Interviewer: The target is an ESAT-6-like protein from Micrococcales: MITKIPFSGLEAIAAKLRATDSQLRAGYEQLTGELRSTMAEWGDDTDSRAAYDQFKTRCDRAFLEMADALAKIPVAVEQVRTTSIETERANAATFQ

The starting minibinder is: MSAEEVREEFDELIDLVVSGEVDDREEVVRRLEEIVERAKENLDPDDGVFEEMAKVIKRIFKVAAKSNPKVQNLLGDLFEKALKFQADFLLRSL

Backbone model:
Amino acid sequence: MITKIPFSGLEAIAAKLRATDSQLRAGYEQLTGELRSTMAEWGDDTDSRAAYDQFKTRCDRAFLEMADALAKIPVAVEQVRTTSIETERANAATFQ
Amino acid sequence: MSAEEVREEFDELIDLVVSGEVDDREEVVRRLEEIVERAKENLDPDDGVFEEMAKVIKRIFKVAAKSNPKVQNLLGDLFEKALKFQADFLLRSL
């Protein structure tokens, strides 16, 4: 059963998701940058570095897939909001 | 159940993986599903979960940087599930 969301709530949801997207991406970049500095202190053990690089690549993919999926939602919410505004305008024009 | 308690349960699982006490992927997934199920049943939708899960994600990275490849693989599974929970919970709170 679908719960109703008022139109003003749609703007708040989209804004929250955009802010969250910015925070997630900035936080992830800060984290990986901090760890890159820490990794400079590791020895020249090529196997240990390669294993960590594979782990990081896996995590980067998972993060980007999640962030990209979340980023699509504000776009969809705005399309619903825009469609609803157009429908209201069409209805109001009918009763002129 | 508070968002901090959810973070603490994830942190405990991280500790078990690092110590080798939990070394099986299916067991990690099972324990993760139990944490998520309790959180869905008992945790109010709010912004606190998102912030606490960000701490879990940061810790997974820091611990994995100092872990052997077997532990790194399990922490990767944990990272992916933690991200999904964070995203799913955000969507539930809308």

Designer: All structures and outcomes here are computed predictions, plausible but untested by experiment.

Interviewer: What comes of K to L at position 58, F to R at 79 and A to E at 87 in the binder?

Designer: They are predicted to weaken binding greatly, leaving no reliable pose. F79 originally rests against target Y28 and C59, and A87 against target M66 and L70. Burying charges in those largely nonpolar patches is probably costly.

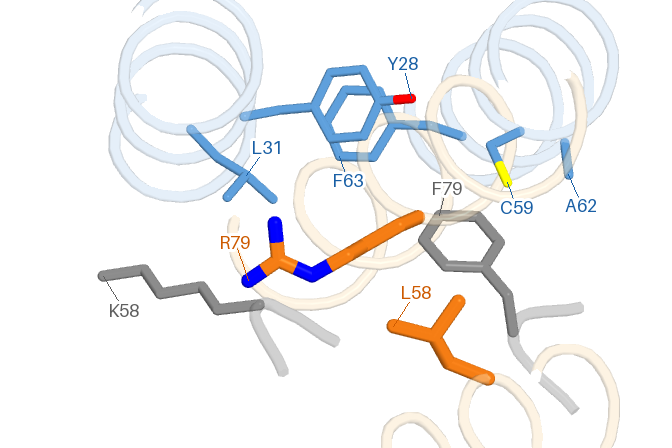
F to R at 79 and K to L at 58, overlaid on the earlier pose near target Y28, L31 and C59, with old side chains gray, new ones orange and target residues blue. In every panel, a dashed line is a polar contact in that particular model; the discussion ignores those that don't recur across predictions.

Interviewer: And D to Y at position 47, with A to Y at 87?

Designer: Predicted binding is essentially unchanged. The loop tyrosine at 47 reaches target K16, while Y87 in helix 4 adds target A69 to M66 and L70. There seems to be room for a ring, without a net benefit.

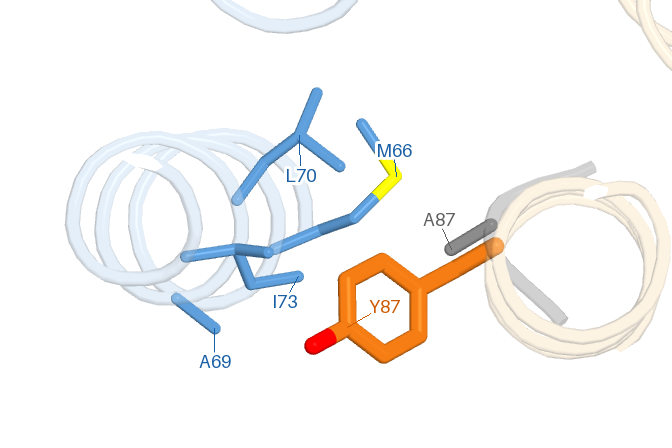
A to Y at 87, beside target M66, A69 and L70.

Interviewer: What about A to K at position 64 and L to F at 94?

Designer: The pair is predicted to diminish binding sharply, and the binder cannot be placed with confidence. A64 sits against target F55, and the terminal L94 against target I13, K16 and L17. Either larger replacement might crowd its site.

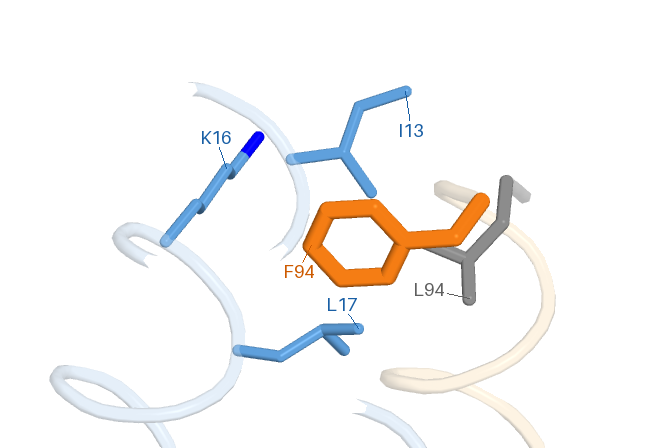
L to F at 94, with target I13, K16 and L17.

Interviewer: Helix 4 now takes Q to V at position 72, D to T at 77 and L to N at 83.

Designer: Modelled binding holds level. V72 keeps target F55 and trades A51 for Y52. T77 hydrogen-bonds to target R58 in place of a salt bridge, and N83 exchanges nonpolar packing for a hydrogen bond to the backbone of target A62. The new interactions may offset those lost.

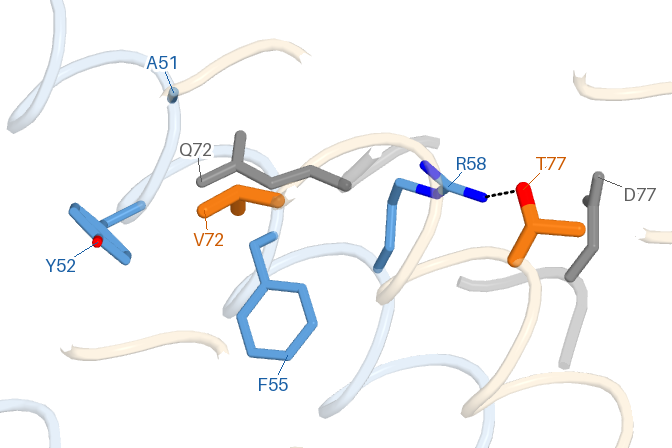
Q to V at 72 and D to T at 77, near target Y52, F55 and R58.

Interviewer: How do Q to A at position 72 and E to Q at 80 fare?

Designer: This candidate is predicted to weaken binding severely, with no dependable pose. Alanine shortens a side chain that meets target A51 and F55, and glutamine removes a charge paired with target R58. Either loss could matter.

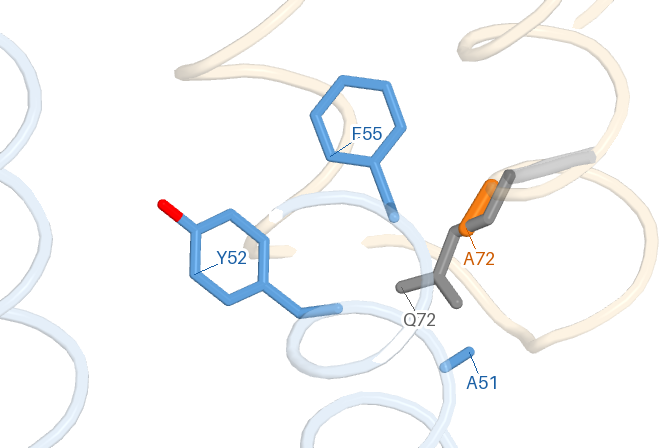
Q to A at 72, with target A51, Y52 and F55.

Interviewer: And D to W at position 77, with S to R at 93?

Designer: They are predicted to diminish binding. Tryptophan lies against target R58 but cannot form aspartate's salt bridge, while R93 brings positive charge close to target K16. Both look electrostatically unfavorable.

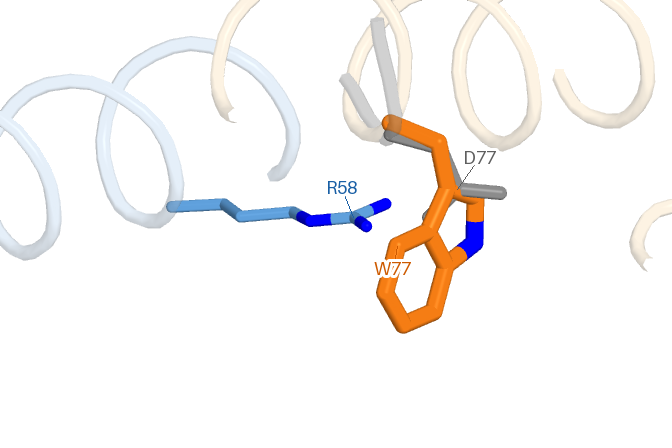
D to W at 77, beside target R58.

Interviewer: What follows from F to G at position 61 and L to R at 83?

Designer: Together they are predicted to weaken binding drastically, and no trustworthy pose emerges. F61 in helix 3 spans target Y28, L31, T32, L35, F55 and C59, so glycine would probably leave a cavity. Arginine puts a charge where leucine meets the target's nonpolar A62 and F63.

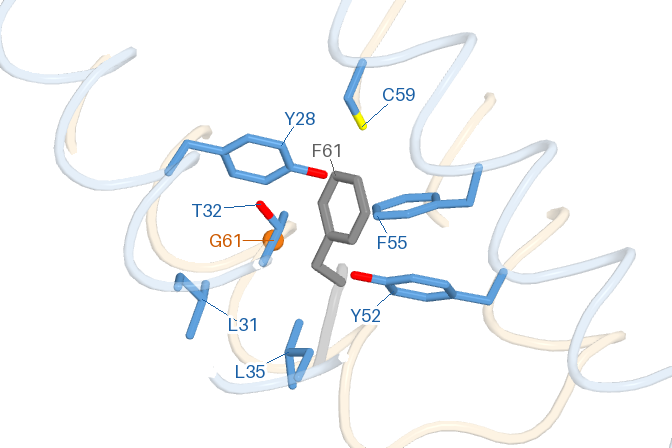
F to G at 61, among target Y28, L31, L35 and F55.

Interviewer: Consider F to Y at position 61, F to E at 79 and Q to M at 86.

Designer: That set is predicted to diminish binding greatly, leaving the pose uncertain. Both phenylalanines contact target Y28 and C59, where a buried hydroxyl or carboxylate may lack partners. Q86 only grazes target L24, though its share cannot be separated.

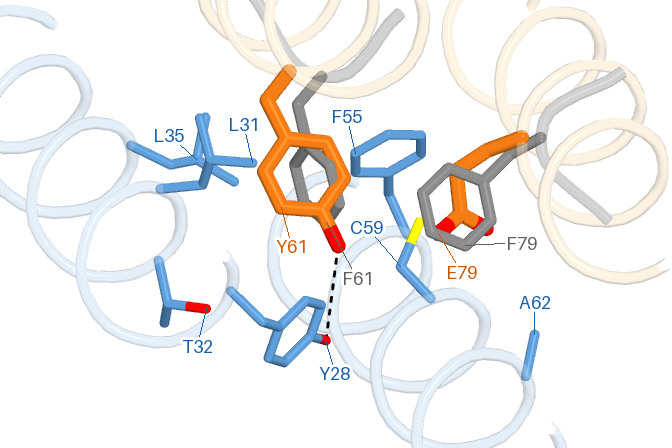
F to Y at 61 and F to E at 79, near target Y28, F55 and C59.

Interviewer: What of L to Y at position 75 and D to Q at 77?

Designer: These are predicted to weaken binding markedly, again without a reliable pose. L75 skims target F55, and tyrosine may not fit there. Glutamine gives up the charge facing target R58, but the earlier threonine candidate tolerates that loss, so it is an incomplete explanation.

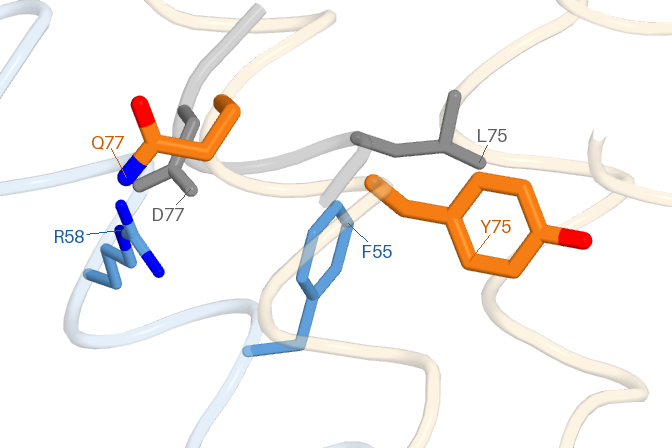
D to Q at 77 and L to Y at 75, with target F55 and R58.

Interviewer: And F to M at position 61, with L to M at 90?

Designer: Expected binding stays about the same. M61 loses target Y28 and T32 but holds L31, L35, F55 and C59. M90 keeps target T20 and swaps L17 for L70. Flexible, nonpolar methionine seems an adequate filler.

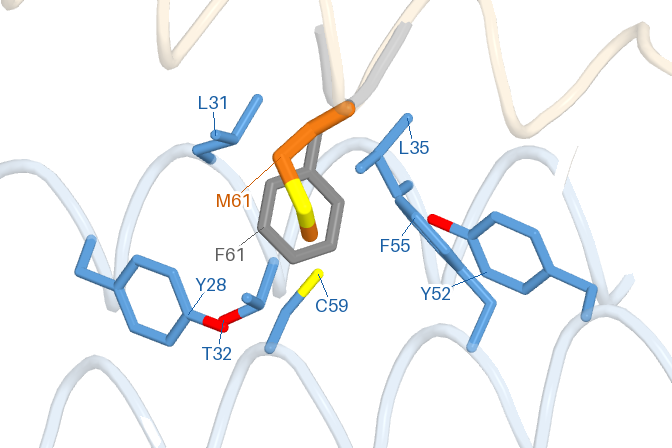
F to M at 61, among target L31, L35, F55 and C59.

Interviewer: How about N to Q at position 73 and L to I at 94?

Designer: There is little predicted change in binding. The hydrogen bond between position 73 and target R58 persists, perhaps because it involves backbone. Isoleucine drops target K16 but still covers the hydrophobic I13 and L17.

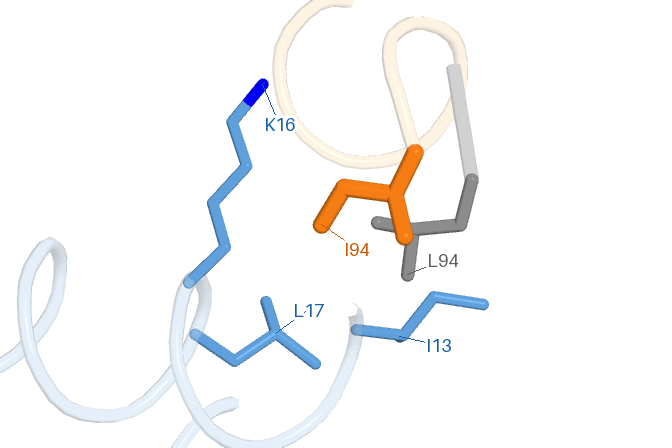
L to I at 94, beside target I13, K16 and L17.

Interviewer: What do L to M at position 83 and L to I at 91 do?

Designer: They leave predicted binding roughly where it is. M83 extends beyond target A62 and F63 to M66, whereas I91 loses target L70 and only brushes I73. Gain and loss may cancel.

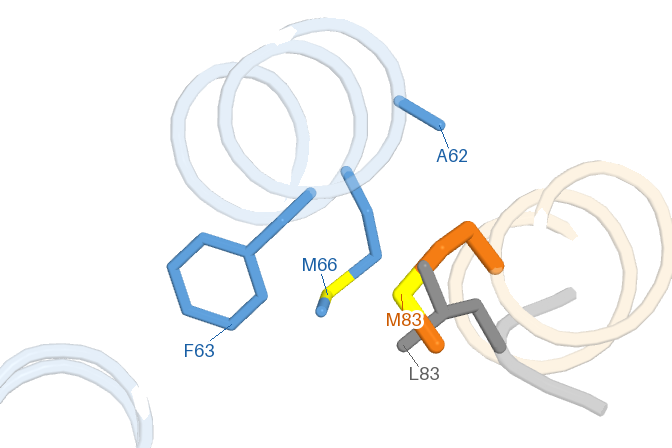
L to M at 83, with target A62, F63 and M66.

Interviewer: Next come K to R at position 66, P to V at 69 and Q to R at 72.

Designer: Modelled binding hardly moves, so the starting design remains the incumbent. R66 settles against target W42, V69 loses proline's contact with target A51, and R72 retains target A51 and F55. Arginine's long stem can lie along aromatic rings, which may explain the tolerance.

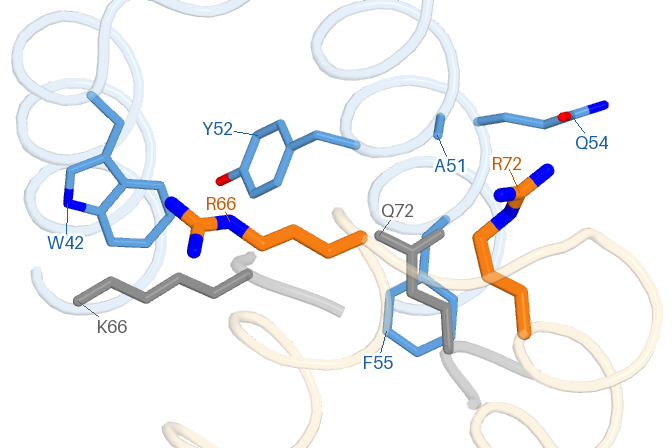
Q to R at 72 and K to R at 66, near target W42, A51 and F55.

Interviewer: And Q to L at position 72, with G to A at 76?

Designer: This pair is predicted to boost binding, and both carry forward in the new incumbent. L72 engages target Y52 as well as A51 and F55, although binder A65 loosens from target W42 and Y52. A76 meets target F55 and R58, which glycine scarcely reaches. Fuller nonpolar packing and alanine's preference for helices could both contribute.

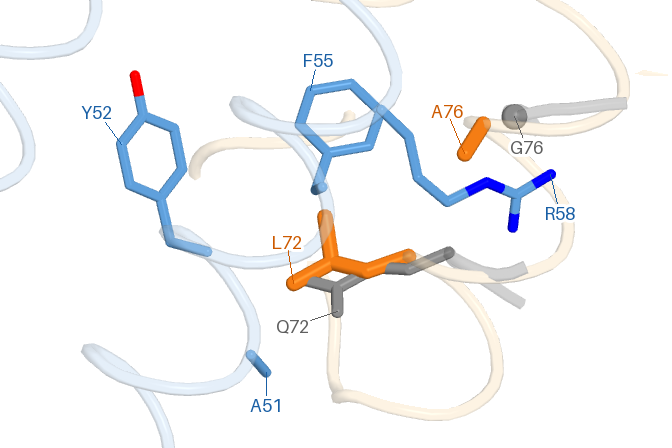
Q to L at 72 and G to A at 76, with target A51, Y52, F55 and R58.

Interviewer: On that incumbent, what about F to I at position 50 and F to V at 61?

Designer: The candidate is predicted to weaken binding. I50 keeps target T20 but shifts from L24 to K16. V61 retains only target L31 from the ring's broad footprint, suggesting that valine is too short there.

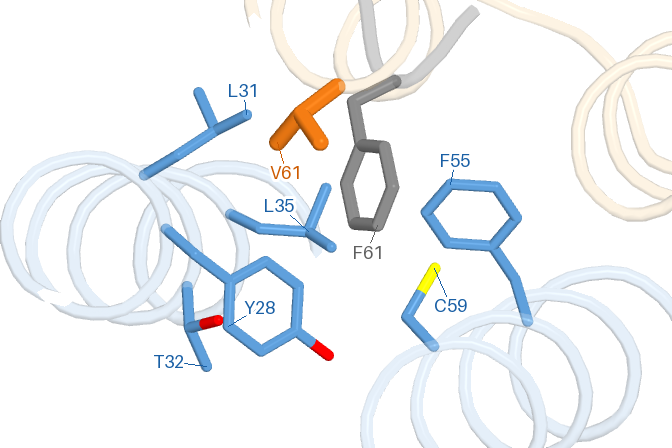
F to V at 61, among target Y28, L31, L35 and F55.

Interviewer: What happens with I to R at position 57, A to K at 87 and L to I at 90?

Designer: They are predicted to strengthen binding, and this candidate becomes the incumbent. K87 reaches target L70 as well as M66, plausibly through its hydrocarbon stem. I90 keeps target T20 and trades L17 for L70, while R57 merely brushes target L24 and L31. Covering L70 may help, but no replacement is isolated.

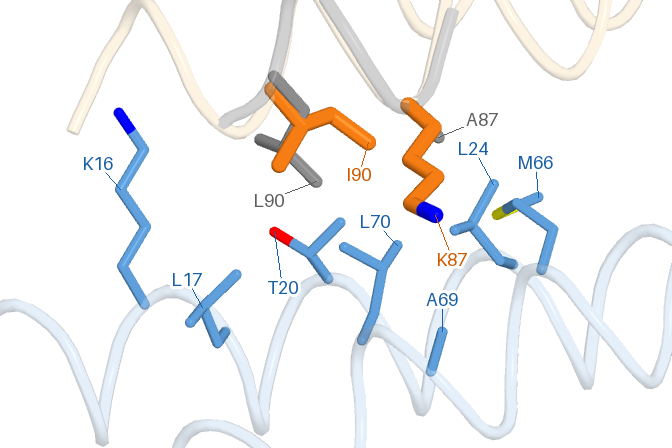
L to I at 90 and A to K at 87, near target L17, T20, M66 and L70.

Interviewer: And K to R at position 62, F to L at 85 and Q to N at 86?

Designer: That combination is predicted to diminish binding. Positions 62 and 85 make no lasting target contact before or after, and 86 stays at the fringe of target L24. The contacts do not explain the decline.

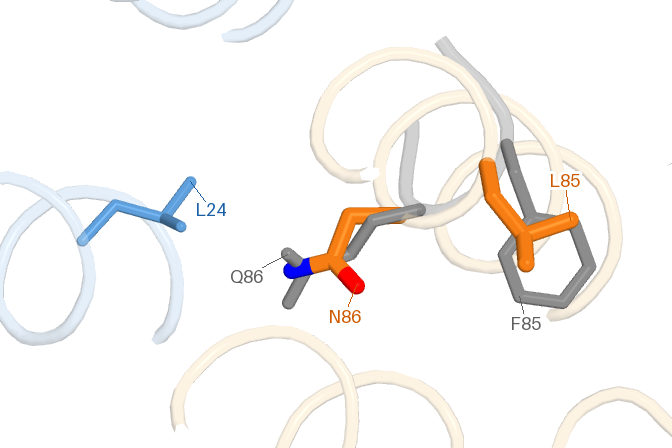
Q to N at 86 and F to L at 85, with target L24.

Interviewer: How about E to L at position 9, F to P at 50 and A to Q at 65?

Designer: Predicted binding is comparable, and the incumbent stays. Position 9 in helix 1 does not engage the target. Proline gives up target Q23 and L24, while Q65 fits more closely against target T38 and Y52, possibly compensating.

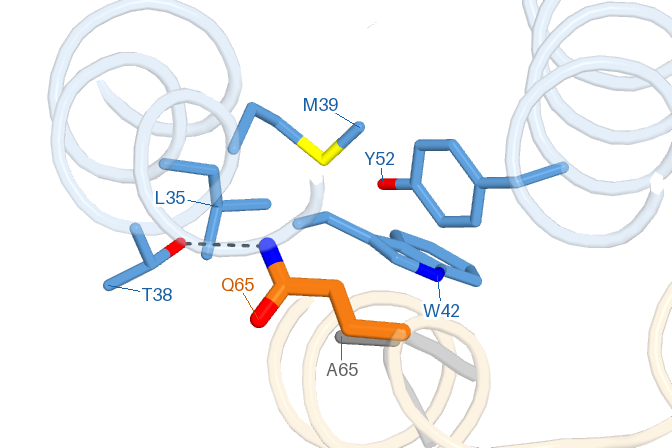
A to Q at 65, beside target T38, W42 and Y52.

Interviewer: And F to P at position 50, with L to S at 83?

Designer: These are predicted to weaken binding greatly. Neither new residue holds a target contact, and the pose shifts. Since the previous candidate tolerates proline, suspicion falls on serine abandoning target A62 and F63, though the accompanying replacements differ. Unlike the earlier asparagine, it supplies no hydrogen bond to the target in exchange.

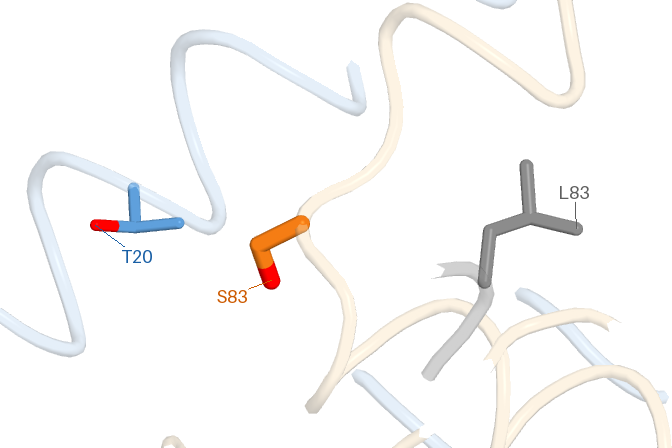
L to S at 83, with target T20 and the old binder overlaid on the new pose.

Interviewer: Which design comes out best?

Designer: The incumbent, carrying I to R at position 57, Q to L at 72, G to A at 76, A to K at 87 and L to I at 90. Together these are predicted to boost binding greatly over the start. Its sequence is: MSAEEVREEFDELIDLVVSGEVDDREEVVRRLEEIVERAKENLDPDDGVFEEMAKVRKRIFKVAAKSNPKVLNLLADLFEKALKFQKDFILRSL

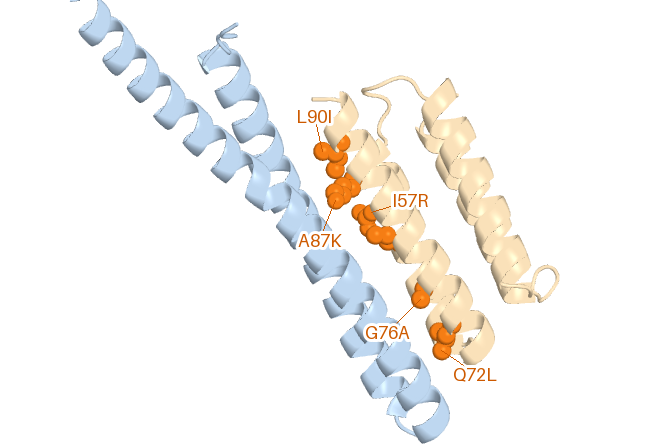
The final complex, with the target pale blue, the binder pale orange and side chains that differ from the start as orange spheres.

Interviewer: What does this target want from a binder?

Designer: The predictions favor a largely nonpolar face on binder helices 3 and 4. That means phenylalanine or methionine at 61, phenylalanine at 79, and leucine or methionine at 83. They favor leucine at 72 with alanine at 76 around target F55, and lysine at 87 with isoleucine at 90 over target L70, a pairing seen only alongside R57. Acidic residues at 77 and 80 complement target R58, and an aliphatic residue at 94 covers target I13 and L17.

Although the evidence comes from combined replacements, the predictions argue against small residues at 61, charge at 79, serine or arginine at 83, and added positive charge beside target K16.